Designing a nanobody against a DUF3168 domain-containing protein from Actinomycetes

Target sequence: MTALTPAVATAVDALREHFAGKPVEVTPDGAGGAFVIVNDIEVGPSYTPSTTWLGFQVSAAYPSADVYPHYTGKLTRTDGQPHGPAIQQVDWQNRPAMQLSRRSNGWRAGIDNAALKAEKVITWLVTQ

Starting nanobody, numbered sequentially along the chain: QVQLVESGGGSVQAGGSLRLSCAASGKSLSDYAMGWFRQAPGKEREGVAALVAGLGATYYADSVKGRFTVSLDNAKNTVYLQMNSLKPEDTALYYCAAALDLGGLYDDAAGYDYWGQGTQVTVSA

The two are predicted to dock like this:
Amino acid sequence: MTALTPAVATAVDALREHFAGKPVEVTPDGAGGAFVIVNDIEVGPSYTPSTTWLGFQVSAAYPSADVYPHYTGKLTRTDGQPHGPAIQQVDWQNRPAMQLSRRSNGWRAGIDNAALKAEKVITWLVTQ
Amino acid sequence: QVQLVESGGGSVQAGGSLRLSCAASGKSLSDYAMGWFRQAPGKEREGVAALVAGLGATYYADSVKGRFTVSLDNAKNTVYLQMNSLKPEDTALYYCAAALDLGGLYDDAAGYDYWGQGTQVTVSA
Repeated sequence: MTALTPAVATAVDALREHFAGKPVEVTPDGAGGAFVIVNDIEVGPSYTPSTTWLGFQVSAAYPSADVYPHYTGKLTRTDGQPHGPAIQQVDWQNRPAMQLSRRSNGWRAGIDNAALKAEKVITWLVTQ
Repeated sequence: QVQLVESGGGSVQAGGSLRLSCAASGKSLSDYAMGWFRQAPGKEREGVAALVAGLGATYYADSVKGRFTVSLDNAKNTVYLQMNSLKPEDTALYYCAAALDLGGLYDDAAGYDYWGQGTQVTVSA
């Protein structure tokens, strides 16, 4: 099992701080990165269920690499409309999931980080 | 450069099974998004299934869910499409495709950089 790179380990610590009070699952990816699942994410009344998990990989190339894409459990919009084109129904890590395809415009190592990116993706999802 | 070669096509009666293979040379497919596409005569090419092994993600078109399974054998550097319960509507030329950094939807052919020449699948009633 390949240990997390120092940068990935630091990102995991920052994620646990940012999402303090929410269970965070971390699994090494075997190449120096990690798969991360943050549980108890509120996505609000626009979805059923209104709470889900948020999953993503922080690759060994982090912080130079963007954190992309993100995954949640399967959600249904309460307005009855289909999800938009940035959302695809997939399986991820043996879980039924939705993929949220939110690549950063101009990812900046040392300024942008995994925790801030996760928050941006959640905000985007809840304002769809 | 990645070269992709499909094989395993053929003729089969409805209800039958086939397994398509897509062997790669030059690069490890574990670093790629791999897609299966098909095109019937007179129709547009459509995405059927996709796999991103590094992420542990898979996608299936609604028309094939539960019948088709995509998988990767890292040791053989080969992606497979297992096709069960085949229907005449599945008759098409099947293509394997690869993208190093897929920026779009799994079923969007425009996002894939490398393509095989295709293998024919014919399903008779």

All structures and binding effects described here are computer predictions of the interface, not measurements.

Trial 1. Q: Binder Gly56, in CDR2, hydrogen-bonds backbone to backbone with target Gln93. If the binder carried Gly56Gln, would its predicted binding get stronger?
A: Yes, and this becomes the best design so far. Gln56 keeps the bond and rests against target Phe35 and Gln93, added surface that probably explains the gain. Binder Gly54 also gains a backbone bond to target Gln57, while Leu55 loses its bond to Gln93.

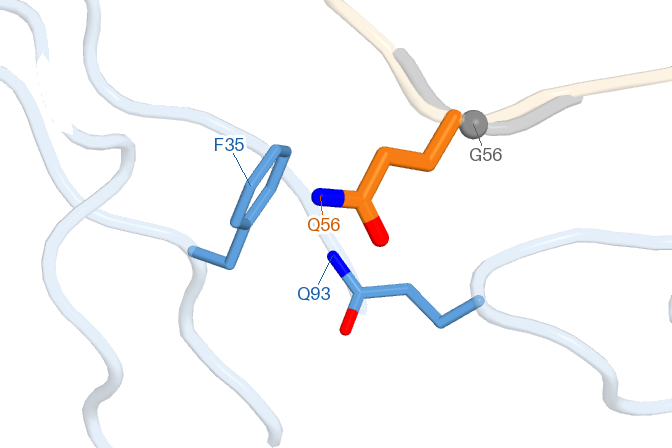
Gly56Gln beside target Phe35 and Gln93, with the old residue gray, the new one orange and the target blue. In every panel, a dashed line is a polar contact in that particular model; a bond that most other predictions lack is treated as absent in the text.

Trial 2. Q: Binder Gly111, in CDR3, has no lasting contact with the target. Does the Gly111Asn variant gain or lose predicted affinity?
A: Neither, so it is set aside. Asn111 also stays clear of the target, and a new hydrogen bond from binder Asp101 to target Tyr68 brings no evident benefit.

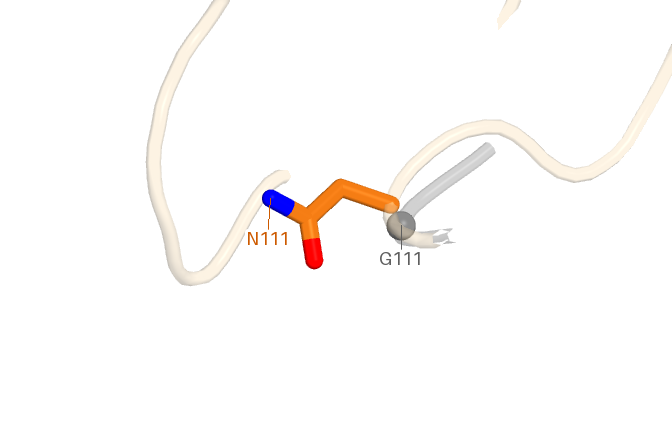
Gly111Asn, with no target residue near enough to draw.

Trial 3. Q: In CDR2, Ala57 grazes target Tyr71, Asp91 and Trp92, and Tyr59 lies against target Gln88. In which direction does Ala57Val + Tyr59Glu push predicted binding?
A: Steeply downward, leaving no reliable bound arrangement. Valine may crowd the target strand, or glutamate may be a poor substitute for the ring; the pair does not separate these causes.

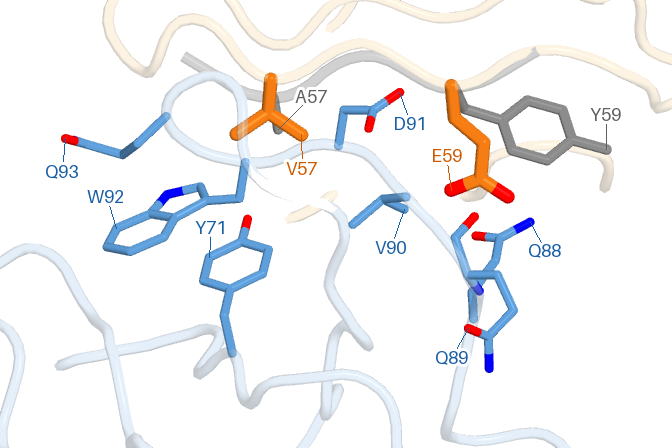
Ala57Val + Tyr59Glu overlaid on the earlier pose, near target Tyr71 and Gln88 through Gln93.

Trial 4. Q: Does Tyr59Gln alone, replacing the ring that meets target Gln88, improve the modelled fit?
A: No, predicted binding worsens greatly, and the binder cannot be placed with confidence. A flexible, polar side chain apparently cannot supply the ring's broad, flat surface.

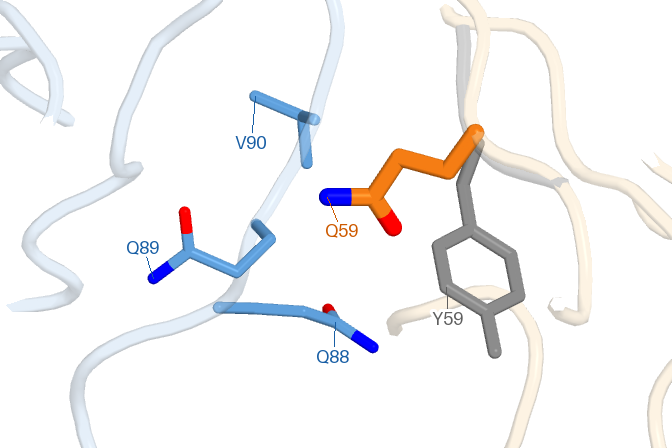
Tyr59Gln overlaid on the earlier pose, near target Gln88, Gln89 and Val90.

Trial 5. Q: If the binder carried Tyr59Phe at that same contact with target Gln88, would predicted binding get stronger?
A: No, it would stay about the same, and tyrosine is retained. Phe59 still lies against Gln88, suggesting that the ring matters and the hydroxyl is dispensable.

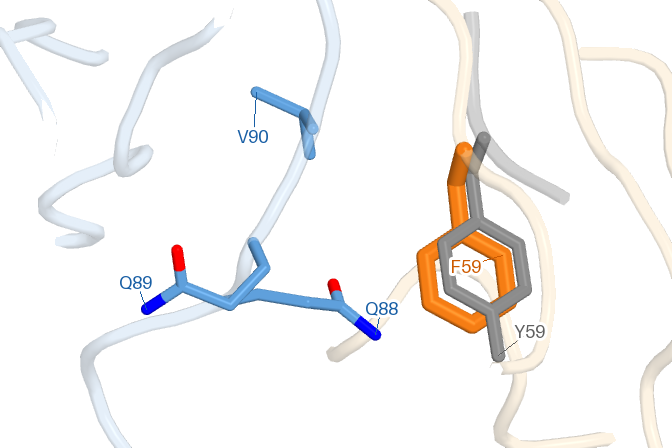
Tyr59Phe beside target Gln88, Gln89 and Val90.

Trial 6. Q: The backbone of Gly54, in CDR2, bonds to target Gln57, while Gly111 has no regular partner. Does Gly54Leu + Gly111Asn gain or lose predicted affinity?
A: Neither, and the pair is dropped. Leu54 gives up the bond and only brushes target Phe35 and Gln57, Asn111 stays unengaged, and binder Tyr106 picks up contact with target Gln88. These small changes may cancel out.

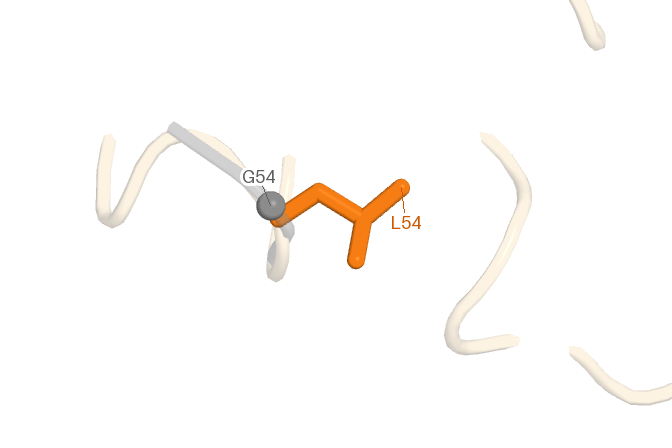
Gly54Leu, with no target residue near enough to draw.

Trial 7. Q: Binder Gln56 rests on target Phe35 and bonds to Gln93, Ala57 skims target Tyr71, Asp91 and Trp92, and Leu105 in CDR3 leans on target Gln88. Which way does Gln56Gly + Ala57Thr + Leu105Asn push predicted binding?
A: Far downward, with no trustworthy complex. The starting design docks with Gly56, so suspicion falls more on branching at 57 or the loss of leucine's nonpolar surface.

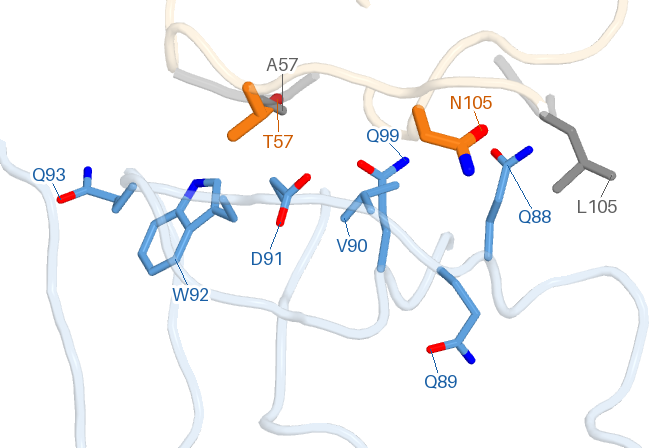
Ala57Thr and Leu105Asn overlaid on the earlier pose, near target Gln88 through Gln93 and Gln99.

Trial 8. Q: Asp101, in CDR3, forms a salt bridge with target Arg103. Does Asp101Leu improve complementarity in the model?
A: No, predicted binding worsens. Leu101 finds no stable contact, probably because an uncharged hydrocarbon offers little to the arginine.

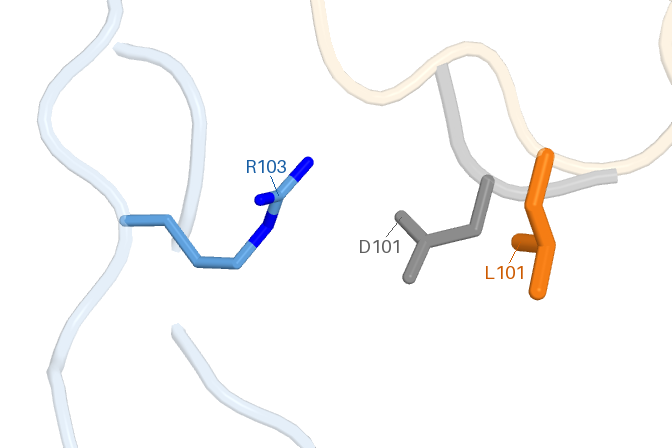
Asp101Leu beside target Arg103.

Trial 9. Q: Leu55, in CDR2, nestles against target Gln57 and Pro69, its backbone bonded to Trp92. Tyr106, in CDR3, hydrogen-bonds to target Gln88 and Gln99 and lies against the latter. Would Leu55Asn + Tyr106Arg strengthen predicted binding?
A: No, it would weaken sharply, and the docking becomes uncertain. Both replacements trade well-seated hydrophobic surface for polar or charged groups, and either could be responsible.

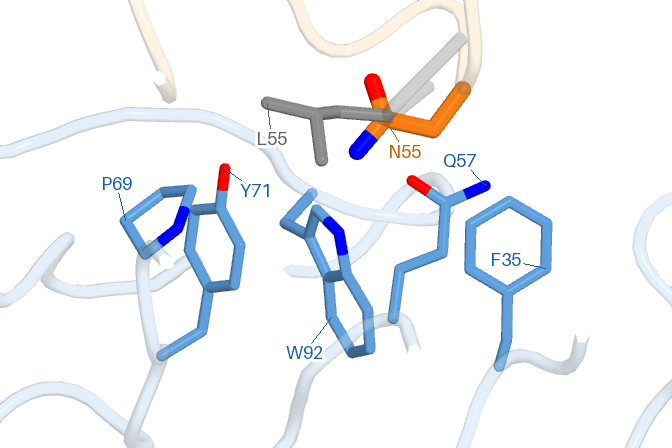
Leu55Asn overlaid on the earlier pose, among target Phe35, Gln57, Pro69, Tyr71 and Trp92.

Trial 10. Q: Binder Gln56 touches target Phe35 and bonds to Gln93, while Leu100 and Gly111 in CDR3 make no persistent target contact. Does Gln56Gly + Leu100Asp + Gly111Asn gain or lose predicted affinity?
A: It gains a great deal, and all three replacements enter the best design so far. Gly56 keeps the backbone bond to Gln93, binder Leu55 regains its own, and binder Asp101 now touches and hydrogen-bonds to target Tyr68. Neither Asp100 nor Asn111 engages the target, so the contacts hardly explain so large a gain. CDR3 may settle into a better shape, but no single replacement can take the credit.

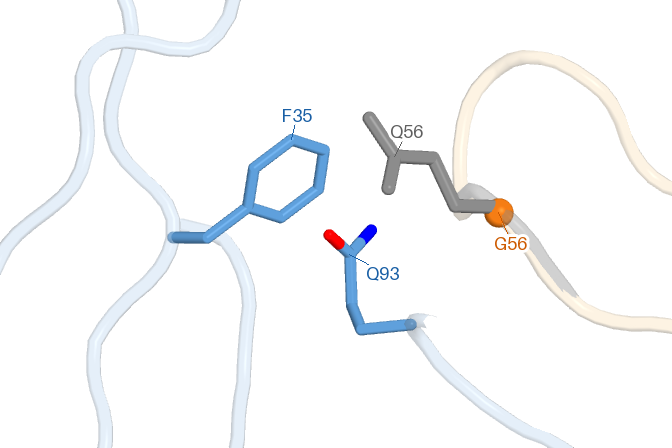
Gln56Gly beside target Phe35 and Gln93.

Trial 11. Q: Binder Leu55 meets target Gln57 and Pro69, with backbone bonds to Trp92 and Gln93. The backbone of Gly103, in CDR3, bonds to target Tyr68, Gln99 and Ser101, and Leu105 leans on target Gln88. In which direction does Leu55Ile + Gly103Phe + Leu105Asn push predicted binding?
A: Strongly downward; no dependable binding mode emerges. A ring may not fit where glycine approaches so closely, though losing either leucine could also be to blame.

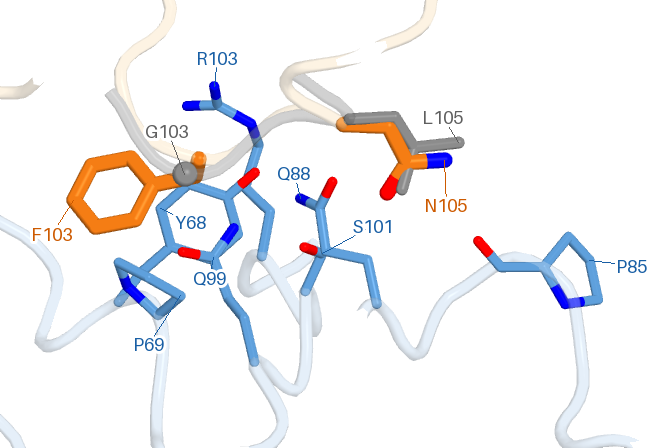
Gly103Phe and Leu105Asn overlaid on the earlier pose, near target Tyr68, Gln88, Gln99, Ser101 and Arg103.

Trial 12. Q: Binder Leu55 still sits against target Gln57 and Pro69, and Leu105 against Gln88. Does Leu55Arg + Leu105Asn improve the modelled fit?
A: No, predicted binding is much worse, with no convincing placement. Arginine may be too long and charged for this partly aromatic site, but Leu105Asn has also appeared in other variants that fail to dock.

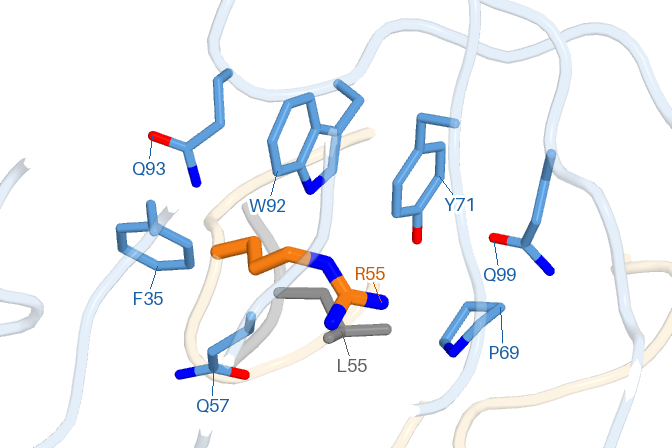
Leu55Arg overlaid on the earlier pose, among target Phe35, Gln57, Pro69, Tyr71 and Trp92.

Trial 13. Q: Thr58, in CDR2, pairs its backbone with that of target Asp91, and Asp107, in CDR3, now only grazes target Gln88. If the binder carried Thr58Tyr + Asp107Gly, would predicted binding get stronger?
A: Yes, making this the best design so far. Tyr58 keeps the pairing, and Gly107 bonds to Gln88 through its backbone. Binder Leu105 reaches target Ala86 and Ser101, while binder Tyr106 shifts a hydrogen bond from Gln99 to Tyr71 and loses its packing against Gln88. Binder Leu55 leaves Pro69. Glycine may let CDR3 reseat, although neither replacement is tested alone.

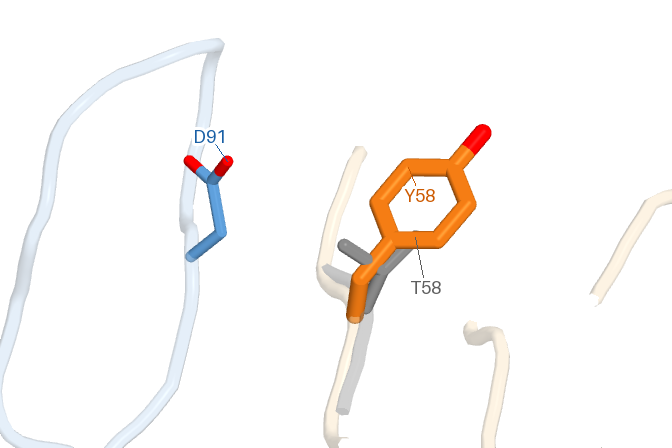
Thr58Tyr beside target Asp91.

Trial 14. Q: Binder Leu55 touches target Gln57 and bonds to Trp92 and Gln93, Tyr58 pairs with target Asp91, and Gly103 bonds to target Tyr68, Gln99 and Ser101. Does Leu55Phe + Tyr58Asp + Gly103Leu gain or lose predicted affinity?
A: It loses heavily, and no credible complex forms. Extra bulk at 55 or 103 could obstruct the backbone bonds, and Asp58 might repel Asp91.

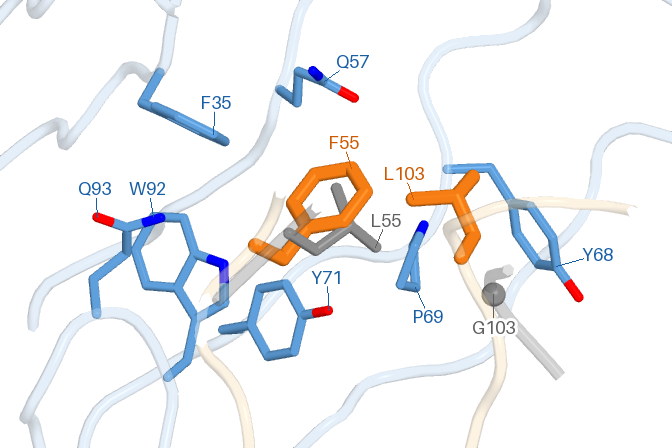
Leu55Phe and Gly103Leu overlaid on the earlier pose, near target Phe35, Gln57, Tyr68 and Trp92.

Trial 15. Q: With binder Tyr58 paired to target Asp91 and Gly103 bonded to target Tyr68, Gln99 and Ser101, which way does Tyr58Phe + Gly103Thr push predicted binding?
A: A long way downward. Phe58 keeps its pairing. Thr103 holds on to Tyr68 and touches target Arg103 but loses the bonds to Gln99 and Ser101. Binder Asp101 no longer rests against Tyr68, nor Leu105 against Ser101. The losses cluster in CDR3, suggesting that threonine props the loop away.

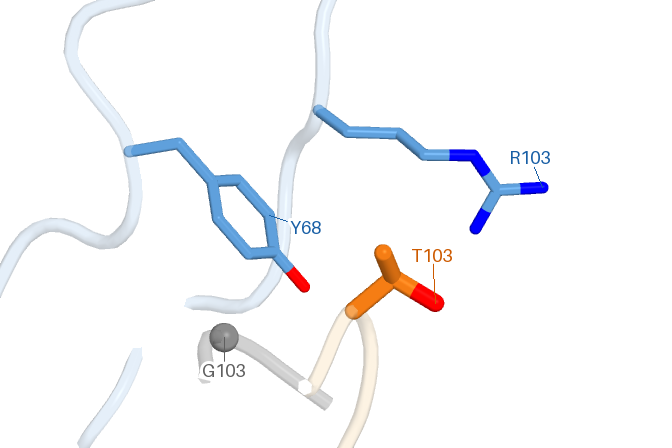
Gly103Thr near target Tyr68 and Arg103, with the old binder overlaid on the new pose.

Trial 16. Q: Binder Tyr59 lies against target Gln88, and Gly103 bonds to target Tyr68, Gln99 and Ser101. Binder Tyr106 covers target Val90 and Gln99 and bonds to Tyr71 and Gln88. Does Tyr59Leu + Gly103Ser + Tyr106Arg improve the modelled fit?
A: No, predicted binding falls steeply and the binder's position is unresolved. Losing either ring, or adding even a small side chain at 103, could account for it.

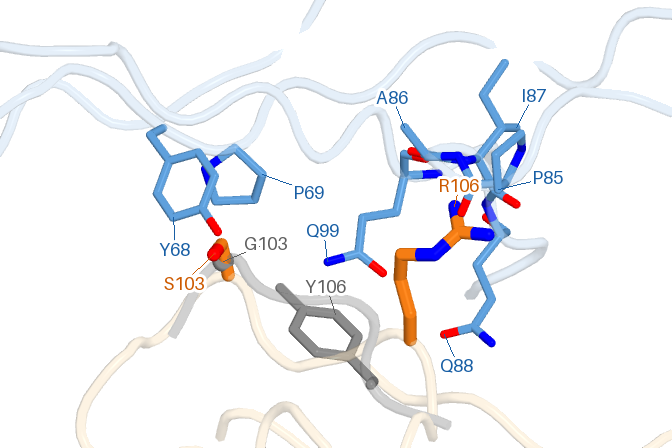
Gly103Ser and Tyr106Arg overlaid on the earlier pose, near target Tyr68, Pro69, Pro85 through Gln88 and Gln99.

The best design overall comes from trial 13 and carries Thr58Tyr + Leu100Asp + Asp107Gly + Gly111Asn. It is predicted to bind far better than the start, with a confidently modelled interface.

Final sequence: QVQLVESGGGSVQAGGSLRLSCAASGKSLSDYAMGWFRQAPGKEREGVAALVAGLGAYYYADSVKGRFTVSLDNAKNTVYLQMNSLKPEDTALYYCAAADDLGGLYGDAANYDYWGQGTQVTVSA

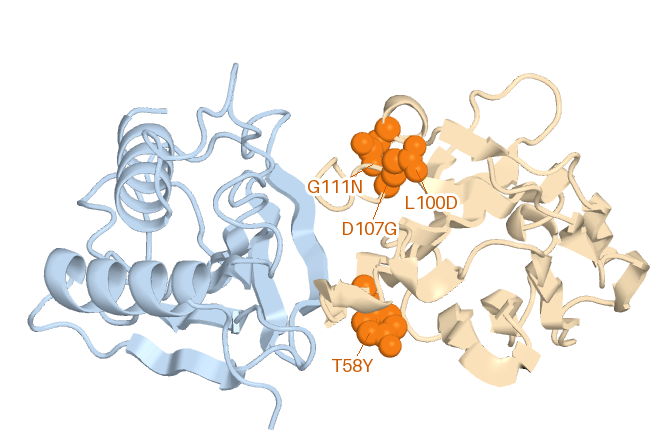
The final complex, with the target pale blue, the binder pale orange and the changed side chains as orange spheres.

The predictions favor a binder that brings its backbone close to this target. In CDR2, positions 55, 56 and 58 bond along target Asp91 to Gln93. Leucine suits 55, glycine or glutamine fits 56, and 59 needs an aromatic ring against target Gln88. In CDR3, Gly103 and Gly104 bond around target Tyr68 and Gln99, and Gly107 bonds to Gln88. Leu105 and Tyr106 supply packing surface across target Ala86, Gln88, Val90, Gln99 and Ser101. Position 101 prefers aspartate to leucine, pairing with target Arg103 early on and with Tyr68 in the final design. Tyr58, Asp100 and Asn111 are worth keeping, though their individual benefit is unproven.

The predictions argue against removing the ring at binder position 59 or the acid at 101. They also discourage any side chain at 103, branching at 57, and replacing Leu55, Leu105 or Tyr106, although those warnings rest only on combined replacements.